# Shaping a nanobody against 4-carboxymuconolactone decarboxylase

The target, 4-carboxymuconolactone decarboxylase from Pseudomonadota: MPSQKYETGMRRRRQILGDAYVDAALKASTDLTAPFQELVAEYVWGTIWSREGLDERTRNLINVALMVAMNRPHELQLYIKARHQTGAKLEEISETILQTAVYCGVPAALEAFKEFNAVVESEKAS

The starting nanobody: EVQLVESGGGLVQAGGSLRLSCVASGITVSENRLAWYRQPPGNERDWVATIGKEGTNYADSVKGRFTVSRDNAKNTLYLQMNSLEPEDTATYYCWDLDNEIWGQGTLVTVSS

Let's begin with the site, numbering each chain sequentially rather than by an antibody scheme. On one side lay the target's helical H84 and Q85, met by the binder's framework residues Y37 and W47, by T50 and N57 of CDR2, and by W95 and L97 of CDR3. Nearby, binder E100 paired with target K81. On the other side, the target's stretch from R11 to D19 faced R33 of CDR1 and K53 and E54 of CDR2.

Every structure here, and every verdict on binding, came from computation rather than measurement. Each mutant was built on the best design so far and compared with it.

## Around the target's H84

We start with W95T+L97Q. Both original side chains rested against target H84, with W95 also hydrogen-bonding to it and reaching target E123, and L97 touching target Q85. This mutant was predicted to bind far worse and was dropped. It could not be placed reliably on the target, so there were no new contacts to inspect. Smaller or more polar residues probably stripped away the histidine's hydrophobic cover, though we cannot divide the blame between them.

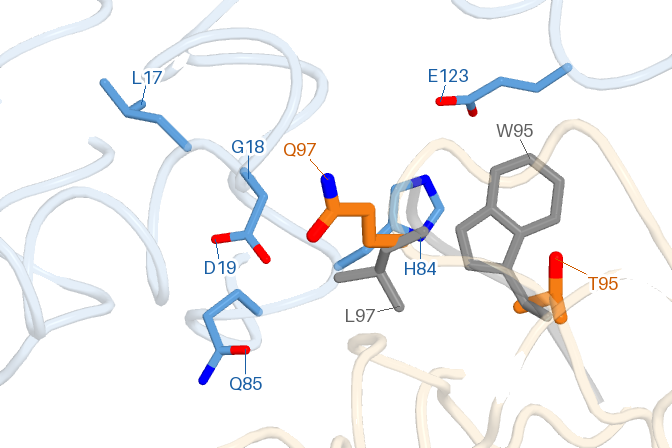
W95T+L97Q laid onto the earlier pose near target H84, Q85 and E123, with old side chains gray, new ones orange and target residues blue. The close-ups each come from a single predicted structure, whose polar contacts are dashed; the discussion ignores those that don't recur across predictions.

Next came N32T+T50A. Binder N32 had no lasting contact with the target, while T50 hydrogen-bonded to the backbone of target H84 and leaned on Q85. Predicted affinity rose, and both substitutions were carried forward. T32 still had no steady partner, and A50 kept only the Q85 contact. However, binder W47 now packed against target H84 and T86, and the backbone of binder G55 bonded to target Q15. A smaller residue at 50 may have let the surfaces settle closer, but neither substitution was tested alone.

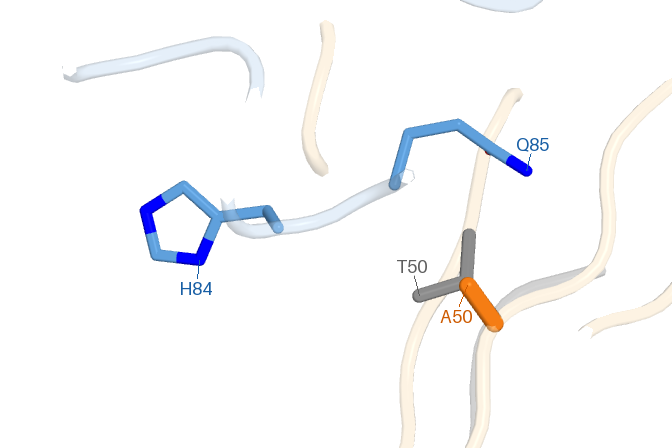
T50A beside target H84 and Q85.

## The face toward the target's Q15 and Q85

G52F put an aromatic ring on a CDR2 glycine that only grazed target Q15. Computed binding went down sharply, and the glycine stayed. F52 did pack against target Q15 and Q85, but hydrogen bonds from binder G55 to target Q15 and from binder N57 to the backbone of target T86 disappeared. The ring probably made its contacts by pushing the rest of the loop out of place.

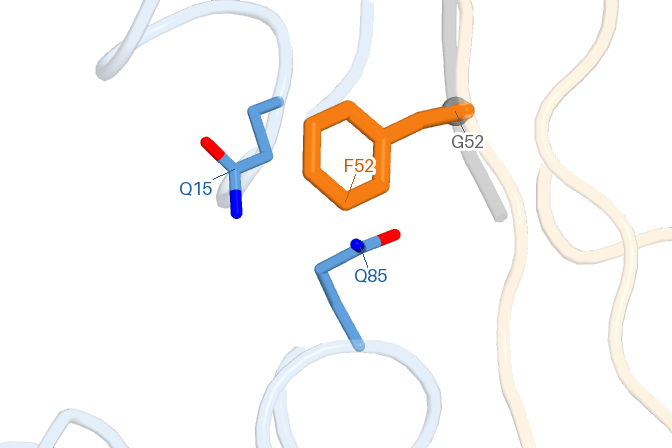
G52F with target Q15 and Q85.

A50Y replaced the alanine lying against target Q85. It was predicted to be severely damaging and was set aside. No dependable model of the complex emerged; most likely, a space that suited a methyl group could not hold a tyrosine.

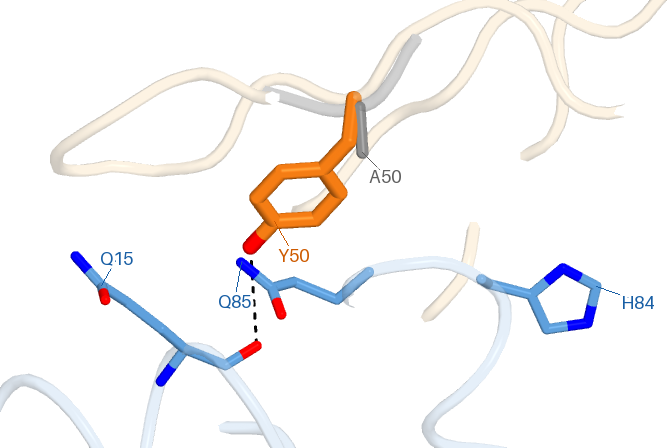
A50Y among target Q15, H84 and Q85.

What about L97V, which shortened the CDR3 leucine touching target H84 and Q85? This mutant was predicted to bind better and became the best design so far. V97 stayed on H84 and gave up Q85, which binder R33 now packed against, while binder W102 lost a hydrogen bond to the backbone of target E123. Valine may have kept a nonpolar surface on the histidine while making room for the arginine.

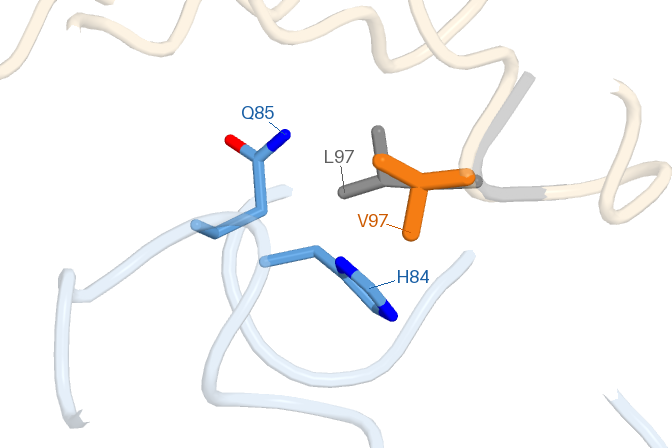
L97V next to target H84 and Q85.

## The charged rim

E54L removed a CDR2 glutamate that lay along target R11 and formed a salt bridge with it. Predicted affinity fell, so E54 remained. The leucine packed against target R12 and Q15, and the binder's backbone at 53 and 54 bonded to Q15. Apparently those gains did not make up for leaving R11.

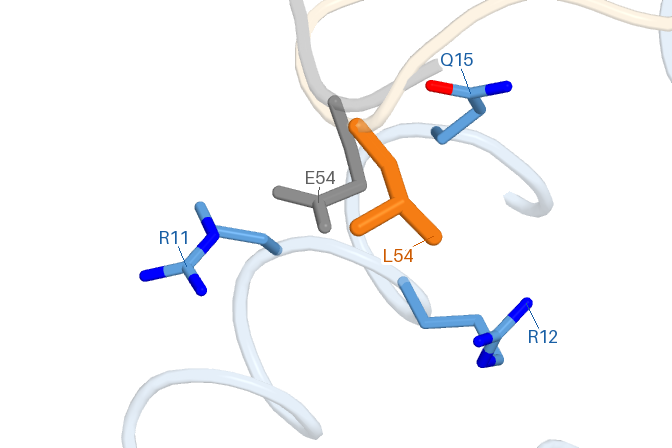
E54L with target R11, R12 and Q15.

Across the site, E100V replaced a glutamate with mixed surroundings: a salt bridge to target K81, but also the like charge of target E123 close by. The substitution was expected to reduce affinity greatly and was not kept. Valine touched target E123 and S126, bonding to S126 through its backbone, while binder Y37 lost its packing on target H84, and binder W95 on E123. The salt bridge and that central packing probably outweighed any relief from repulsion.

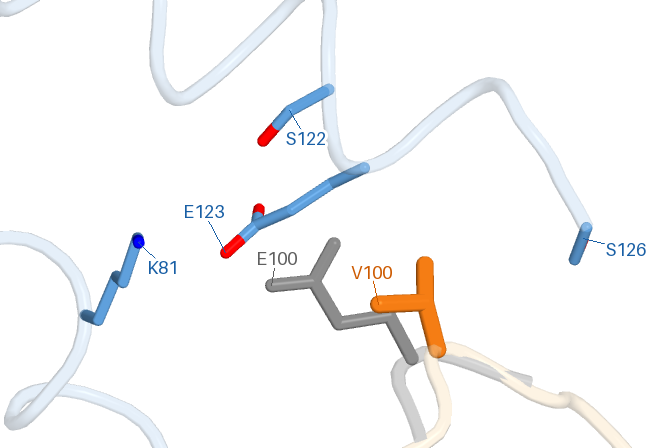
E100V near target K81, S122, E123 and S126.

E31D shortened a CDR1 glutamate that just brushed target D19. Computed binding was essentially unchanged, and the design kept E31. The aspartate was equally peripheral, which would explain why its length mattered little.

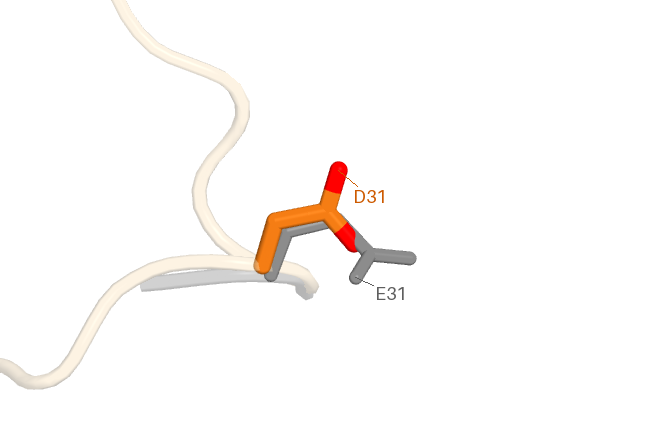
E31D, with no target residue near enough to draw.

## Along the target's R11 to D19

R33E reversed a charge in CDR1. The arginine had hydrogen-bonded to the backbone of target Q15 and I16 and lain against Q15, G18 and Q85. Predicted affinity fell steeply, and the mutant was discarded. E33 touched Q15 and bonded to Q85, but the backbone bonds were gone, and binder V97 slipped off target H84. Both E33 and binder D98 now sat near the negative charge of target D19. Glutamate cannot donate hydrogen bonds to backbone carbonyls as arginine can, and repulsion probably added to the cost.

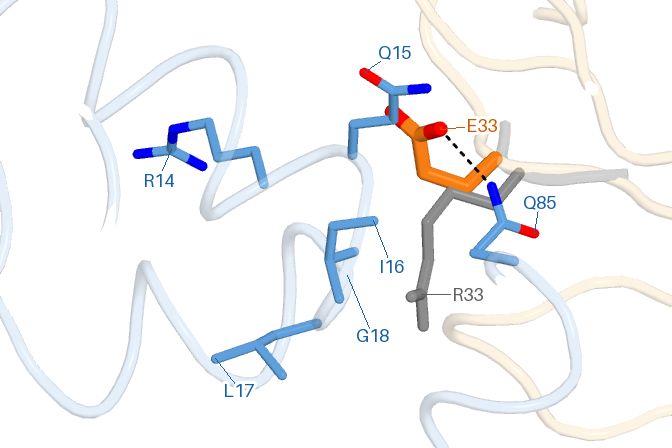
R33E facing target R14 through G18, and Q85.

R33L+E100S exchanged that same arginine along with the glutamate paired with target K81. The mutant was predicted to bind worse and went no further. L33 preserved the packing against target Q15, G18 and Q85 without the hydrogen bonds, and S100 found no stable partner. Lost polar contacts were the likely cause, at either position or both.

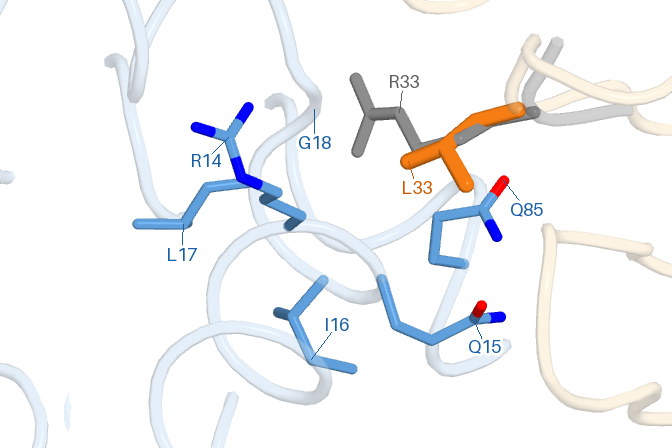
R33L facing target R14 through G18, and Q85.

G52L placed a flexible aliphatic side chain where glycine lightly touched target Q15 and Q85. It was predicted to be highly damaging, leaving the best design so far unchanged. Leucine packed against both glutamines, but the backbone bond from binder G55 to target Q15 was lost, as with phenylalanine. That again suggested crowding.

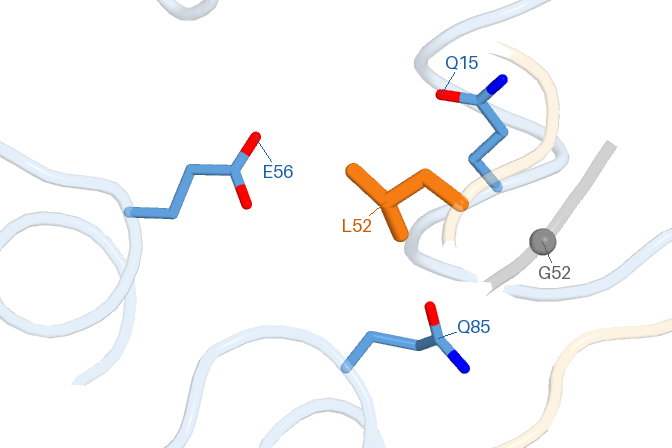
G52L among target Q15, E56 and Q85.

Next door, K53G removed a lysine that formed a salt bridge with target D19. Computed binding went up, and the substitution was carried forward. Glycine only skimmed target R14 and Q15, but contacts shifted elsewhere. Binder R33 left target Q15 and gained L17, binder G55 lost its bond to Q15, and binder E100 gained packing and a hydrogen bond with target S122. These exchanges did not clearly explain the gain; perhaps a more flexible loop let the whole nanobody sit more comfortably.

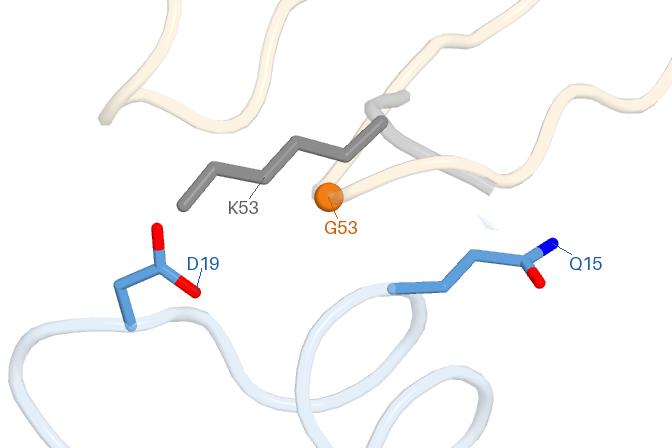
K53G with target Q15 and D19.

E54Y followed, at a point where the glutamate still rested on target R11 but no longer formed the salt bridge. It was predicted to be tolerated, with no clear gain, so E54 stayed. Tyrosine spread over target T8, R11, R12 and Q15, hydrogen-bonding to R12 and, through its backbone, to Q15. Unlike leucine earlier, it kept hold of R11, which may be why it cost nothing. Notice that a broader footprint did not raise predicted affinity.

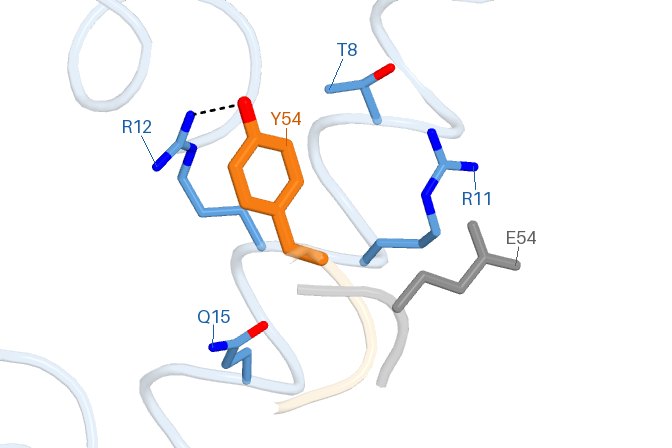
E54Y alongside target T8, R11, R12 and Q15.

## The neighbors of the target's Q85

L34I rearranged the branching of a CDR1 residue in marginal contact with target Q85. Predicted affinity held about level, and leucine was retained. Isoleucine was just as marginal, although binder A35 picked up a contact with target H84. The swap was presumably too conservative to matter here.

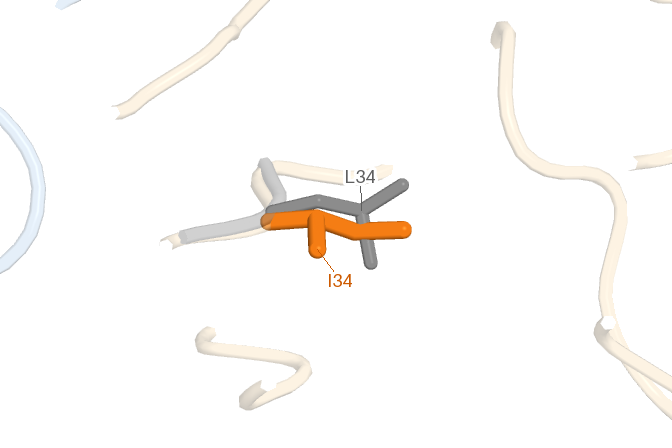
L34I, with no target residue within drawing range.

V97E introduced a charge in place of the valine resting on target H84. The mutant was predicted to bind much worse and was rejected. Glutamate still touched H84 and added a hydrogen bond to target Q85, but binder E100 lost its packing against target S122 and E123. Taking a carboxylate partly out of water probably cost more than the new bond returned.

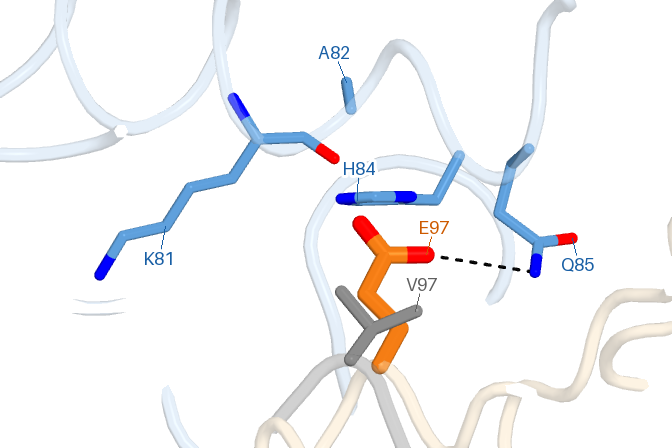
V97E near target K81, A82, H84 and Q85.

G52N brought a modest polar side chain to the glycine at the edge of target Q15 and Q85. Computed binding went down a long way, and glycine stayed. Asparagine packed against Q15 and bonded to the backbone of target R14. With aromatic, aliphatic and polar replacements all faring badly, this position seemed to need glycine's size or its backbone freedom.

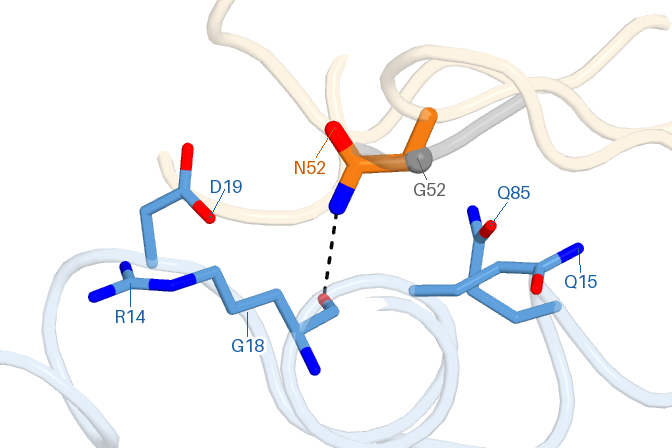
G52N with target R14, Q15 and Q85.

T32S+A50T changed a CDR1 threonine without a regular target partner and returned the alanine against target Q85 to its original identity. The pair was expected to reduce affinity drastically and was not adopted. It gave no trustworthy binding arrangement. That fitted a preference for alanine at 50, but the starting design had docked with threonine there, so S32 or the intervening substitutions may also have contributed.

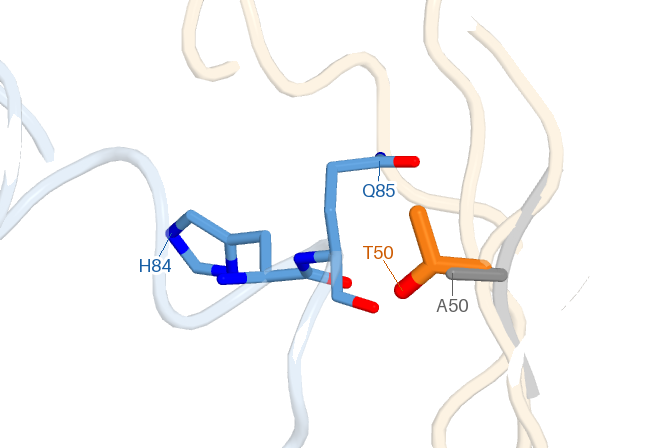
A50T laid onto the earlier pose beside target H84 and Q85.

## The interface as a whole

The best design overall carried N32T+T50A+K53G+L97V. It was predicted to bind far better than the start, and its interface was modelled with confidence.

Its sequence: EVQLVESGGGLVQAGGSLRLSCVASGITVSETRLAWYRQPPGNERDWVAAIGGEGTNYADSVKGRFTVSRDNAKNTLYLQMNSLEPEDTATYYCWDVDNEIWGQGTLVTVSS

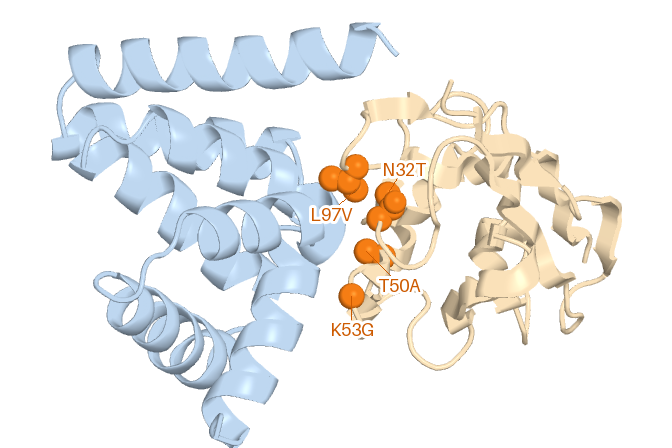
The final complex, with the target pale blue, the binder pale orange and side chains that differ from the start as orange spheres.

So what did this target want? The predictions favored an aromatic, hydrogen-bonding surround for target H84, supplied by binder Y37, W47 and W95 and completed by a compact, nonpolar V97. Beside target Q85, they favored a small alanine at binder position 50, with binder N57 bonding to the glutamine's backbone. Y37, W47 and N57 were never varied, so their importance rested on modelled contacts alone.

Around that center, the predictions favored arginine at binder 33 to reach the backbone of target I16, glutamate at 100 to pair with target K81, and glycines at 52 and 53. At 54, they accepted glutamate or tyrosine, both of which stayed against target R11. They argued against bulk at 50, a side chain at 52, negative charge at 33 or 97, and trading the polar anchors at 33 and 100 for nonpolar packing.